Biochemist: The target is a PLD-like domain-containing protein from Halobacteria, possibly just one domain of it, and the binder is a nanobody, numbered sequentially along its chain.

Target: MVEQAVFDNRFTERLVVEAVRRLFDADGTVYLATGYLTWSGYLAIRDKILEFLARSPDNRVVIVVSTGADQFSRLVATALWNLDFDDRIRLLTYRDGFVHPKLYLRDGPDPALVMGSANLTWDGLGKNLELAWYYEPDDPADPVFQSHLEWMLRFVTACDRVTPADLKRYVRLRKTIDTWTSKGRINLSTMLRRAVPFGRRSSSFEAPLSFDDEQ

Starting nanobody: DVQLVESGGGLVQPGGSLRLSCAASGRTRSINHMGWFRQAPGKEREFIGAIRWLGGLTYYALSEKGRFTISRDNSKNTLYLQMNSLRPEDTAVYYCAAARGFPFARANDADYWGQGTLVTVSS

Modelled complex:
Amino acid sequence: MVEQAVFDNRFTERLVVEAVRRLFDADGTVYLATGYLTWSGYLAIRDKILEFLARSPDNRVVIVVSTGADQFSRLVATALWNLDFDDRIRLLTYRDGFVHPKLYLRDGPDPALVMGSANLTWDGLGKNLELAWYYEPDDPADPVFQSHLEWMLRFVTACDRVTPADLKRYVRLRKTIDTWTSKGRINLSTMLRRAVPFGRRSSSFEAPLSFDDEQ
Amino acid sequence: DVQLVESGGGLVQPGGSLRLSCAASGRTRSINHMGWFRQAPGKEREFIGAIRWLGGLTYYALSEKGRFTISRDNSKNTLYLQMNSLRPEDTAVYYCAAARGFPFARANDADYWGQGTLVTVSS
């Protein structure tokens, strides 16, 4: 049976985080394409990710983050580096422009998706008035689900994979920058943009084209 | 574990057609994506296209769309590559690949590989 609902953190009395957490309640590959991934956003779904990965060795998580330094928490990077799921969480980055989609989906025998305005931040997942659509078809071949999955596959195949070595270097570099910033040793804004290890030089990266483009 | 066996390679004249097969056996219930790569002499292995096993959504490298068609037979756990209007530059070893949950874009995305089948396009 097809199921769907609107989540908005307010008028519906349904928190967006509840929809995103449901994606981990069945087996498959969960894709998280977001503009922002903060520590509080990660914590809101971390237990579900761990339960999901432990439930089946075939379960996978794909996370796509923007290349901006403020968009991807060093604490999340540390947590992902420390997970012992041997290539079952894949972190991707898109370096050819600003990334702002908010599409979360489970591909598998029991597919589902969440699409809307909410980033993976506590503000988006539980605090701000957002608008998100939860959709659970009864068939993996459902054409509505497949059109969203097709977009996701095109997007993730255009991304660069962040290797464990890249992630380790990112964490070490961010620790150094954070320490020096707390001691007043460096100007943070310019150095962070240039020091992000898998952010490439790009005029759009240093001056994002549209921070608030919600299309 | 999963075993992939390609077949159907050989010598074909320019403009001709060829259909490759890849039979999957073993622990195949864990496979979510299957697809094709090729490797020409002196070049890196390149992605051709793949299929999401559940639901049958196919996706292709932009350069390969139009002449090559991927299909499957679920009852035989078999993947096919139909190649039409073949050219000498299509000469390569063609590899079947599979992944448990991640989609393909690059060779290092695959979990399992076949041994490859040689396709030679020559007069």

Where is the site?

Structural biologist: It spans target strands bearing Tyr31, Arg60, Val62, Arg90 and Asp107, a helix bearing Leu153 and Thr157, and nearby loops. Every structure here comes from a model, and effects on binding are computed from those structures rather than measured.

Biochemist: Call the best design so far the template. What does N108G do to it?

Structural biologist: Computed binding is essentially unchanged, so the template stays. In CDR3, the backbone of binder Asn108 hydrogen-bonds to target Arg161. Glycine holds no lasting contact, suggesting that bond is dispensable.

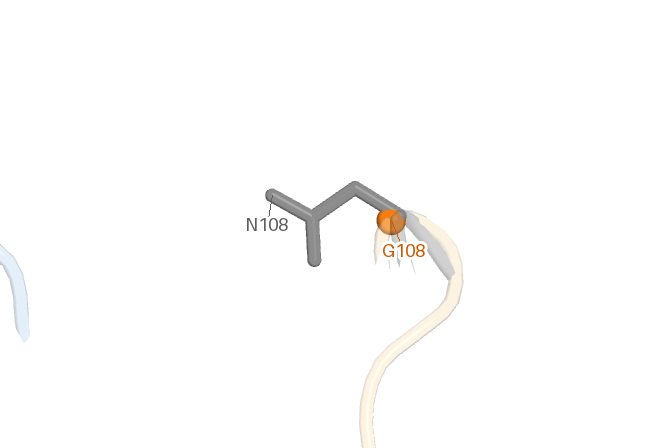
N108G, with the old binder overlaid on the new pose, old side chain gray and new orange; target residues, otherwise blue, are too distant to appear. Here and below, any dashes link polar atoms that lie close in one sampled model; the text follows the consensus of the predictions, so the two can differ.

Biochemist: And G55S+Y59F+F102A?

Structural biologist: Predicted affinity falls sharply, and the variant cannot be placed reliably. In the template, binder Gly55 only grazes the target, Tyr59 rests on target Leu153, and Phe102 lies against target Arg60, Val62, Arg88 and Arg90. Losing the Phe102 ring is a plausible cause, though not isolated here.

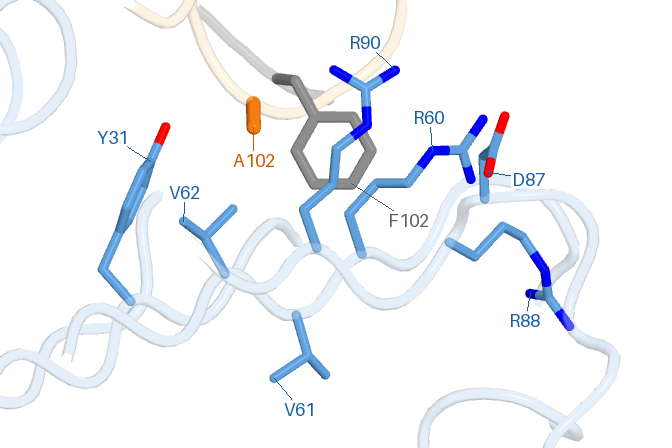
F102A beside target Arg60, Val62, Arg88 and Arg90.

Biochemist: How does H33F+L54G+R106S fare?

Structural biologist: It comes out behind in the prediction. Binder Phe33 gains packing against target Leu153, but Gly54 gives up leucine's contact with target Gly108 and Pro109. Binder Ser106 lacks arginine's hydrogen bond to the target Cys159 backbone, and binder Arg52 loses its bond to the target Pro140 backbone.

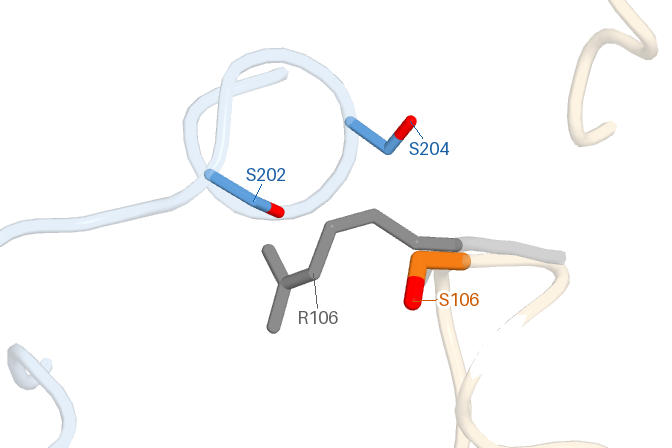
R106S near target Ser202 and Ser204, with the old binder overlaid on the new pose.

Biochemist: What about R52D+R106E+N108D?

Structural biologist: Computed binding goes down steeply, with no dependable pose. Binder Arg52, in CDR2, forms a salt bridge with target Asp107, so aspartate could turn attraction into repulsion. The other two new acids may share the blame.

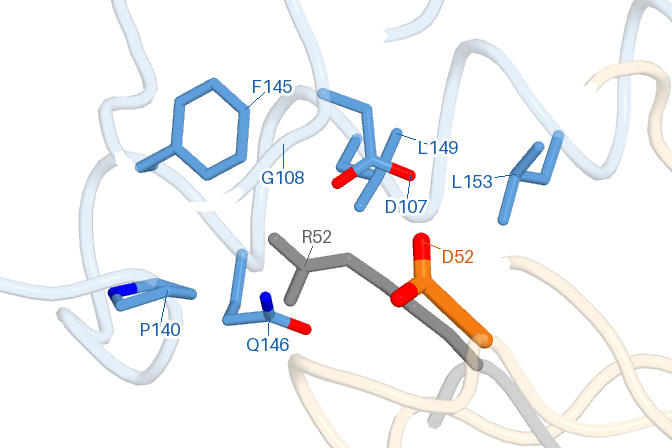
R52D with target Asp107, Pro140 and Leu149.

Biochemist: And F102D alone?

Structural biologist: It is a poorer predicted binder, and its placement is uncertain. This isolates binder Phe102. Arginines surround the ring, yet an acid cannot replace it, so that patch probably favors a broad surface against target Val62 and the arginine side chains.

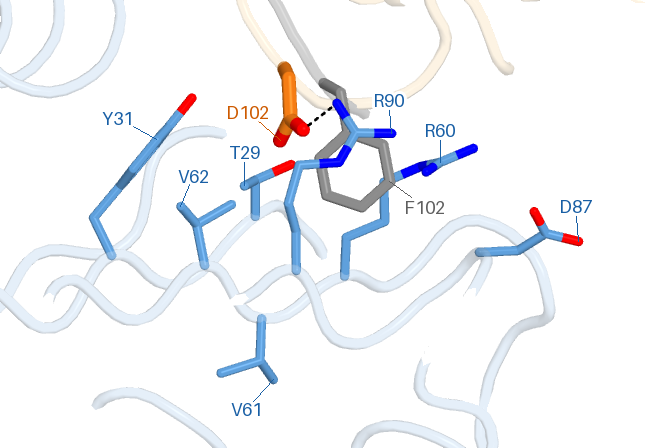
F102D facing target Arg60, Val62 and Arg90.

Biochemist: What happens with R27Y+G55V+R106I?

Structural biologist: Predicted affinity holds about level, and the template is kept. Binder Arg27's salt bridge to target Asp58 disappears, Val55 stays peripheral, and Ile106 meets target Arg95 instead of bonding to Cys159. The pose shifts, adding contacts with target Leu153 and Thr157 while shedding some made by binder Arg52 and Leu54. Gains and losses may cancel.

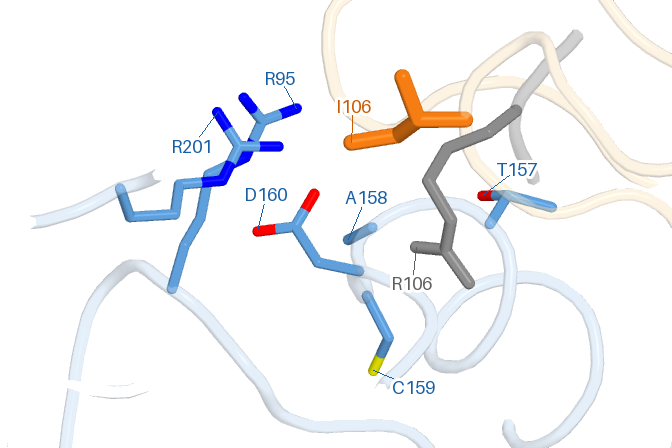
R106I near target Arg95 and Cys159, with the old binder overlaid on the new pose.

Biochemist: And R52T+F102S+F104M?

Structural biologist: It is less likely to bind, by the model, and has no trustworthy pose. Binder Phe104 hardly reaches the target, so I suspect the shortening of Arg52 and Phe102 matters more.

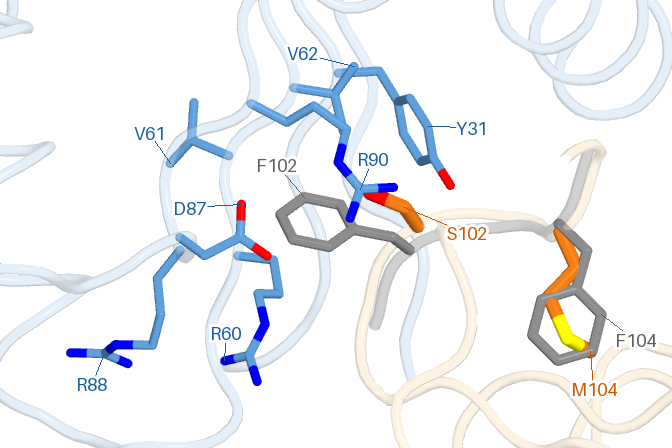
F102S+F104M overlaid on the template's pose, near target Arg60, Val62 and Arg90.

Biochemist: What does R27P+S30N+L57K give?

Structural biologist: A much poorer predicted binder. In the template, binder Arg27 and Ser30 contact target Asp58, and binder Leu57 lies against target Glu150. Proline might distort CDR1, but without a reliable pose the contacts cannot settle the cause.

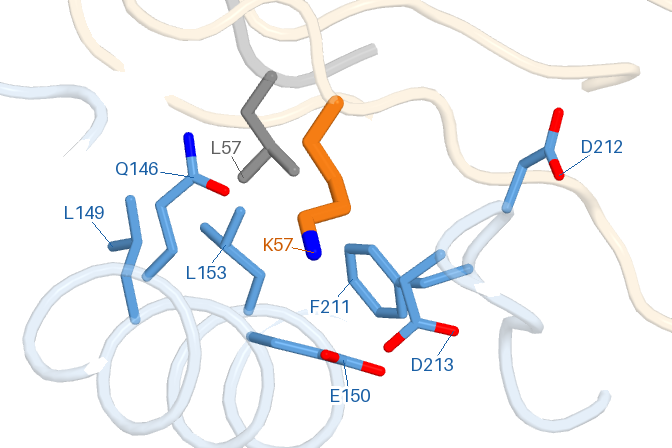
L57K near target Gln146, Glu150 and Phe211.

Biochemist: How about R52Y+L54G+F102W?

Structural biologist: It comes out far behind in the prediction, with its position unresolved. On the binder, tyrosine cannot reproduce Arg52's salt bridge, glycine removes Leu54's side chain, and tryptophan may be too bulky for Phe102's place. Any of these could contribute.

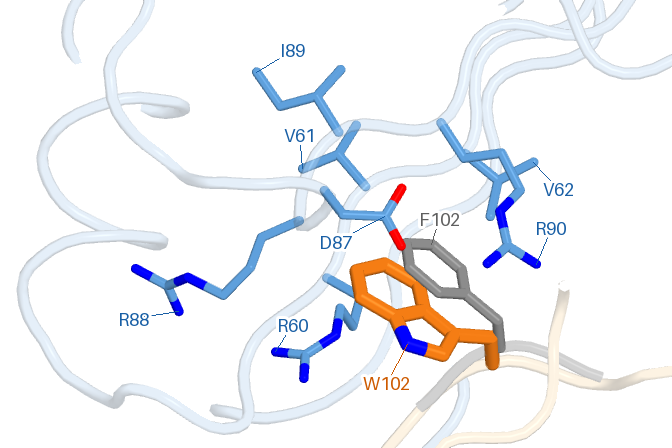
F102W overlaid on the template's pose, beside target Arg60, Val62 and Arg90.

Biochemist: And R52L+P103M+A105L?

Structural biologist: Computed binding goes down a long way, and no convincing pose emerges. Leucine removes the charge facing target Asp107. Binder Pro103 normally sits against target Tyr31 and Leu153, and Ala105 against target Thr157, so larger residues might also crowd or reshape CDR3.

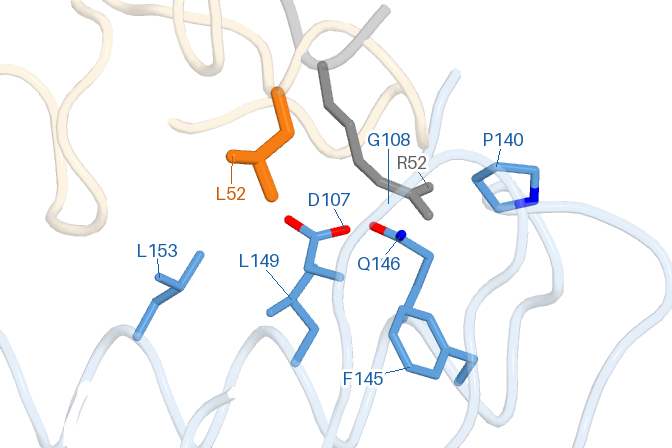
R52L beside target Asp107, Pro140 and Leu149.

Biochemist: What does N32R do?

Structural biologist: Predicted affinity rises, and this variant becomes the template. In CDR1, binder Asn32 hydrogen-bonds to target Asp107, whereas Arg32 finds no consistent partner. Binder Pro103 gains contact with target Thr157, but the contacts do not clearly explain the improvement.

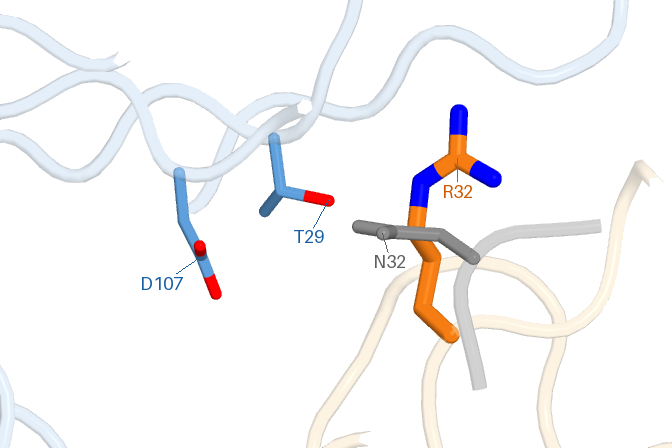
N32R with target Thr29 and Asp107.

Biochemist: From there, R32N+L57A+A105T?

Structural biologist: Computed binding goes down. The restored binder Asn32 bonds to target Thr29, and Thr105 keeps alanine's contact with target Thr157. Binder Ala57 loses leucine's packing against target Glu150 and Phe211, while binder Phe47, Pro103 and Arg106 also lose contacts. Undoing N32R may account for some of the drop.

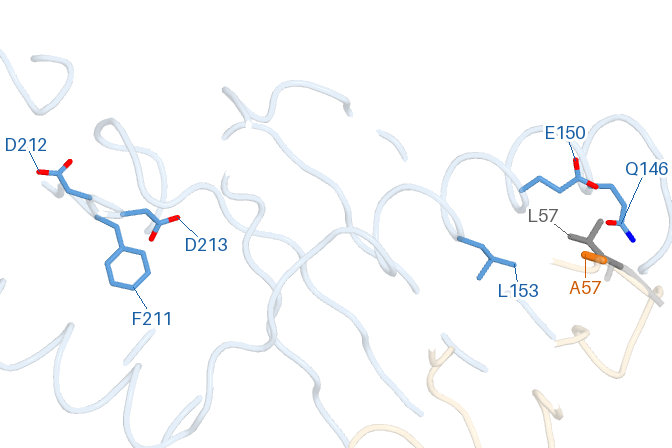
L57A near target Gln146, Glu150 and Phe211.

Biochemist: And R52N+T58R+F102G?

Structural biologist: Predicted affinity falls greatly. Binder Arg58 adds a salt bridge to target Asp212, but Asn52 offers target Asp107 only a hydrogen bond, and binder Gly102 has no ring to pack. CDR3 also loses hydrogen bonds to target Thr29 and Cys159. Those losses apparently outweigh the new bridge.

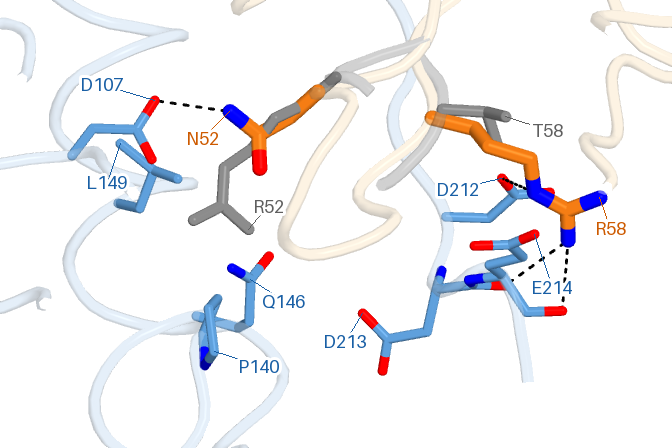
R52N+T58R with target Asp107, Pro140, Asp212 and Glu214.

Biochemist: What about T58R+F104L+N108G?

Structural biologist: It is a better predicted binder, and all three substitutions enter the template. Binder Arg58 keeps threonine's backbone bond to target Asp212, adds a salt bridge there and bonds to the target Asp213 backbone. Binder Leu54 gains target Pro140, while binder Pro103 leaves target Thr157. Since binder Leu104 and Gly108 make little or no contact, arginine meeting this acidic stretch is the likeliest explanation, though it is never tested alone.

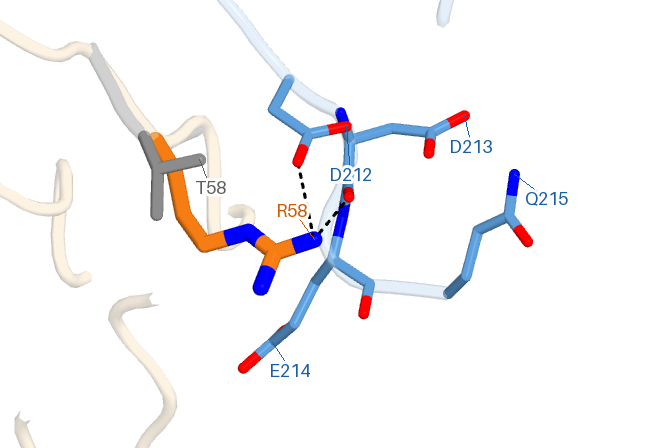
T58R beside target Asp212, Asp213 and Glu214.

Biochemist: And L57A+R58T+G101F?

Structural biologist: Computed binding goes up markedly, making this the template. Binder Gly101 offers only a backbone bond to target Thr29, whereas Phe101 lies against target Asp58 and Arg60. The pose shifts, and CDR2 gives up target Phe211, Asp212 and Asp213 for closer contact with the helix. The backbones of binder Ala57 and Thr58 bond to target Gln146 and Glu150, respectively, and the alanine nestles against target Leu149 and Glu150.

Binder Arg32 now bonds to target Thr29 and the Asp58 backbone, and binder His33 meets target Leu153, although binder Arg52 loses several contacts. No single substitution can take the credit.

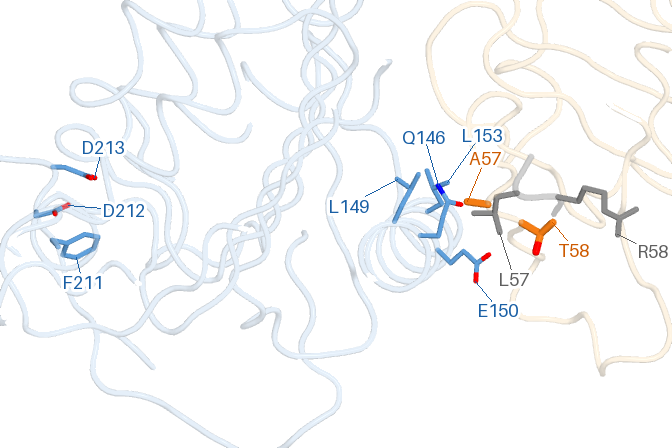
L57A+R58T with target Gln146, Leu149, Glu150 and Asp212.

Biochemist: Which design is best overall?

Structural biologist: That last variant, which carries N32R+L57A+G101F+F104L+N108G relative to the start, with binder position 58 back to threonine. It comes out far ahead of the start in the prediction, with a confidently modelled interface.

Final nanobody: DVQLVESGGGLVQPGGSLRLSCAASGRTRSIRHMGWFRQAPGKEREFIGAIRWLGGATYYALSEKGRFTISRDNSKNTLYLQMNSLRPEDTAVYYCAAARFFPLARAGDADYWGQGTLVTVSS

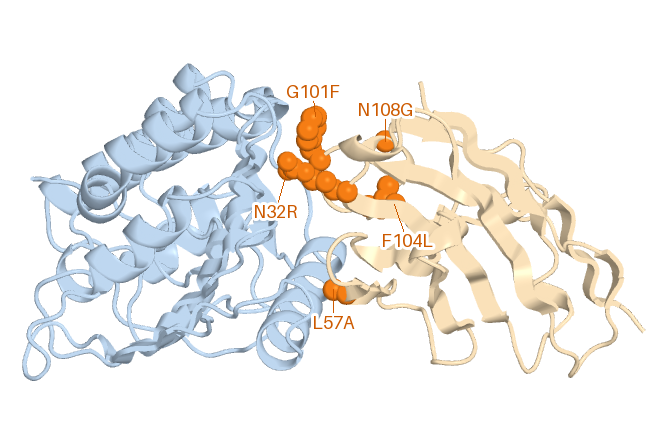
The final complex, target pale blue and binder pale orange, with side chains that differ from the start as orange spheres.

Biochemist: So what does this target want from a binder?

Structural biologist: The predictions favor phenylalanine at binder position 102, against target Arg60, Val62 and Arg90, and arginine at binder position 32 over asparagine. Single substitutions support both. They also favor binder Arg52 paired with target Asp107, although its replacements always come with other changes.

In the best modelled interface, binder Phe101 extends the aromatic surface, Leu54 covers target loop residues, and Asp109 pairs with target Arg90 and Arg161. Binder Tyr59, Pro103 and Ala105, with framework Phe47 and Leu62, lay largely nonpolar surfaces along the target helix. Binder positions 57 and 58 seem to depend on context, since Ala57 and Arg58 each appear in both gains and losses.

By these predictions, avoid small or acidic residues at binder position 102 and removing the positive charge at 52, and do not expect a new salt bridge elsewhere to make up for losing both.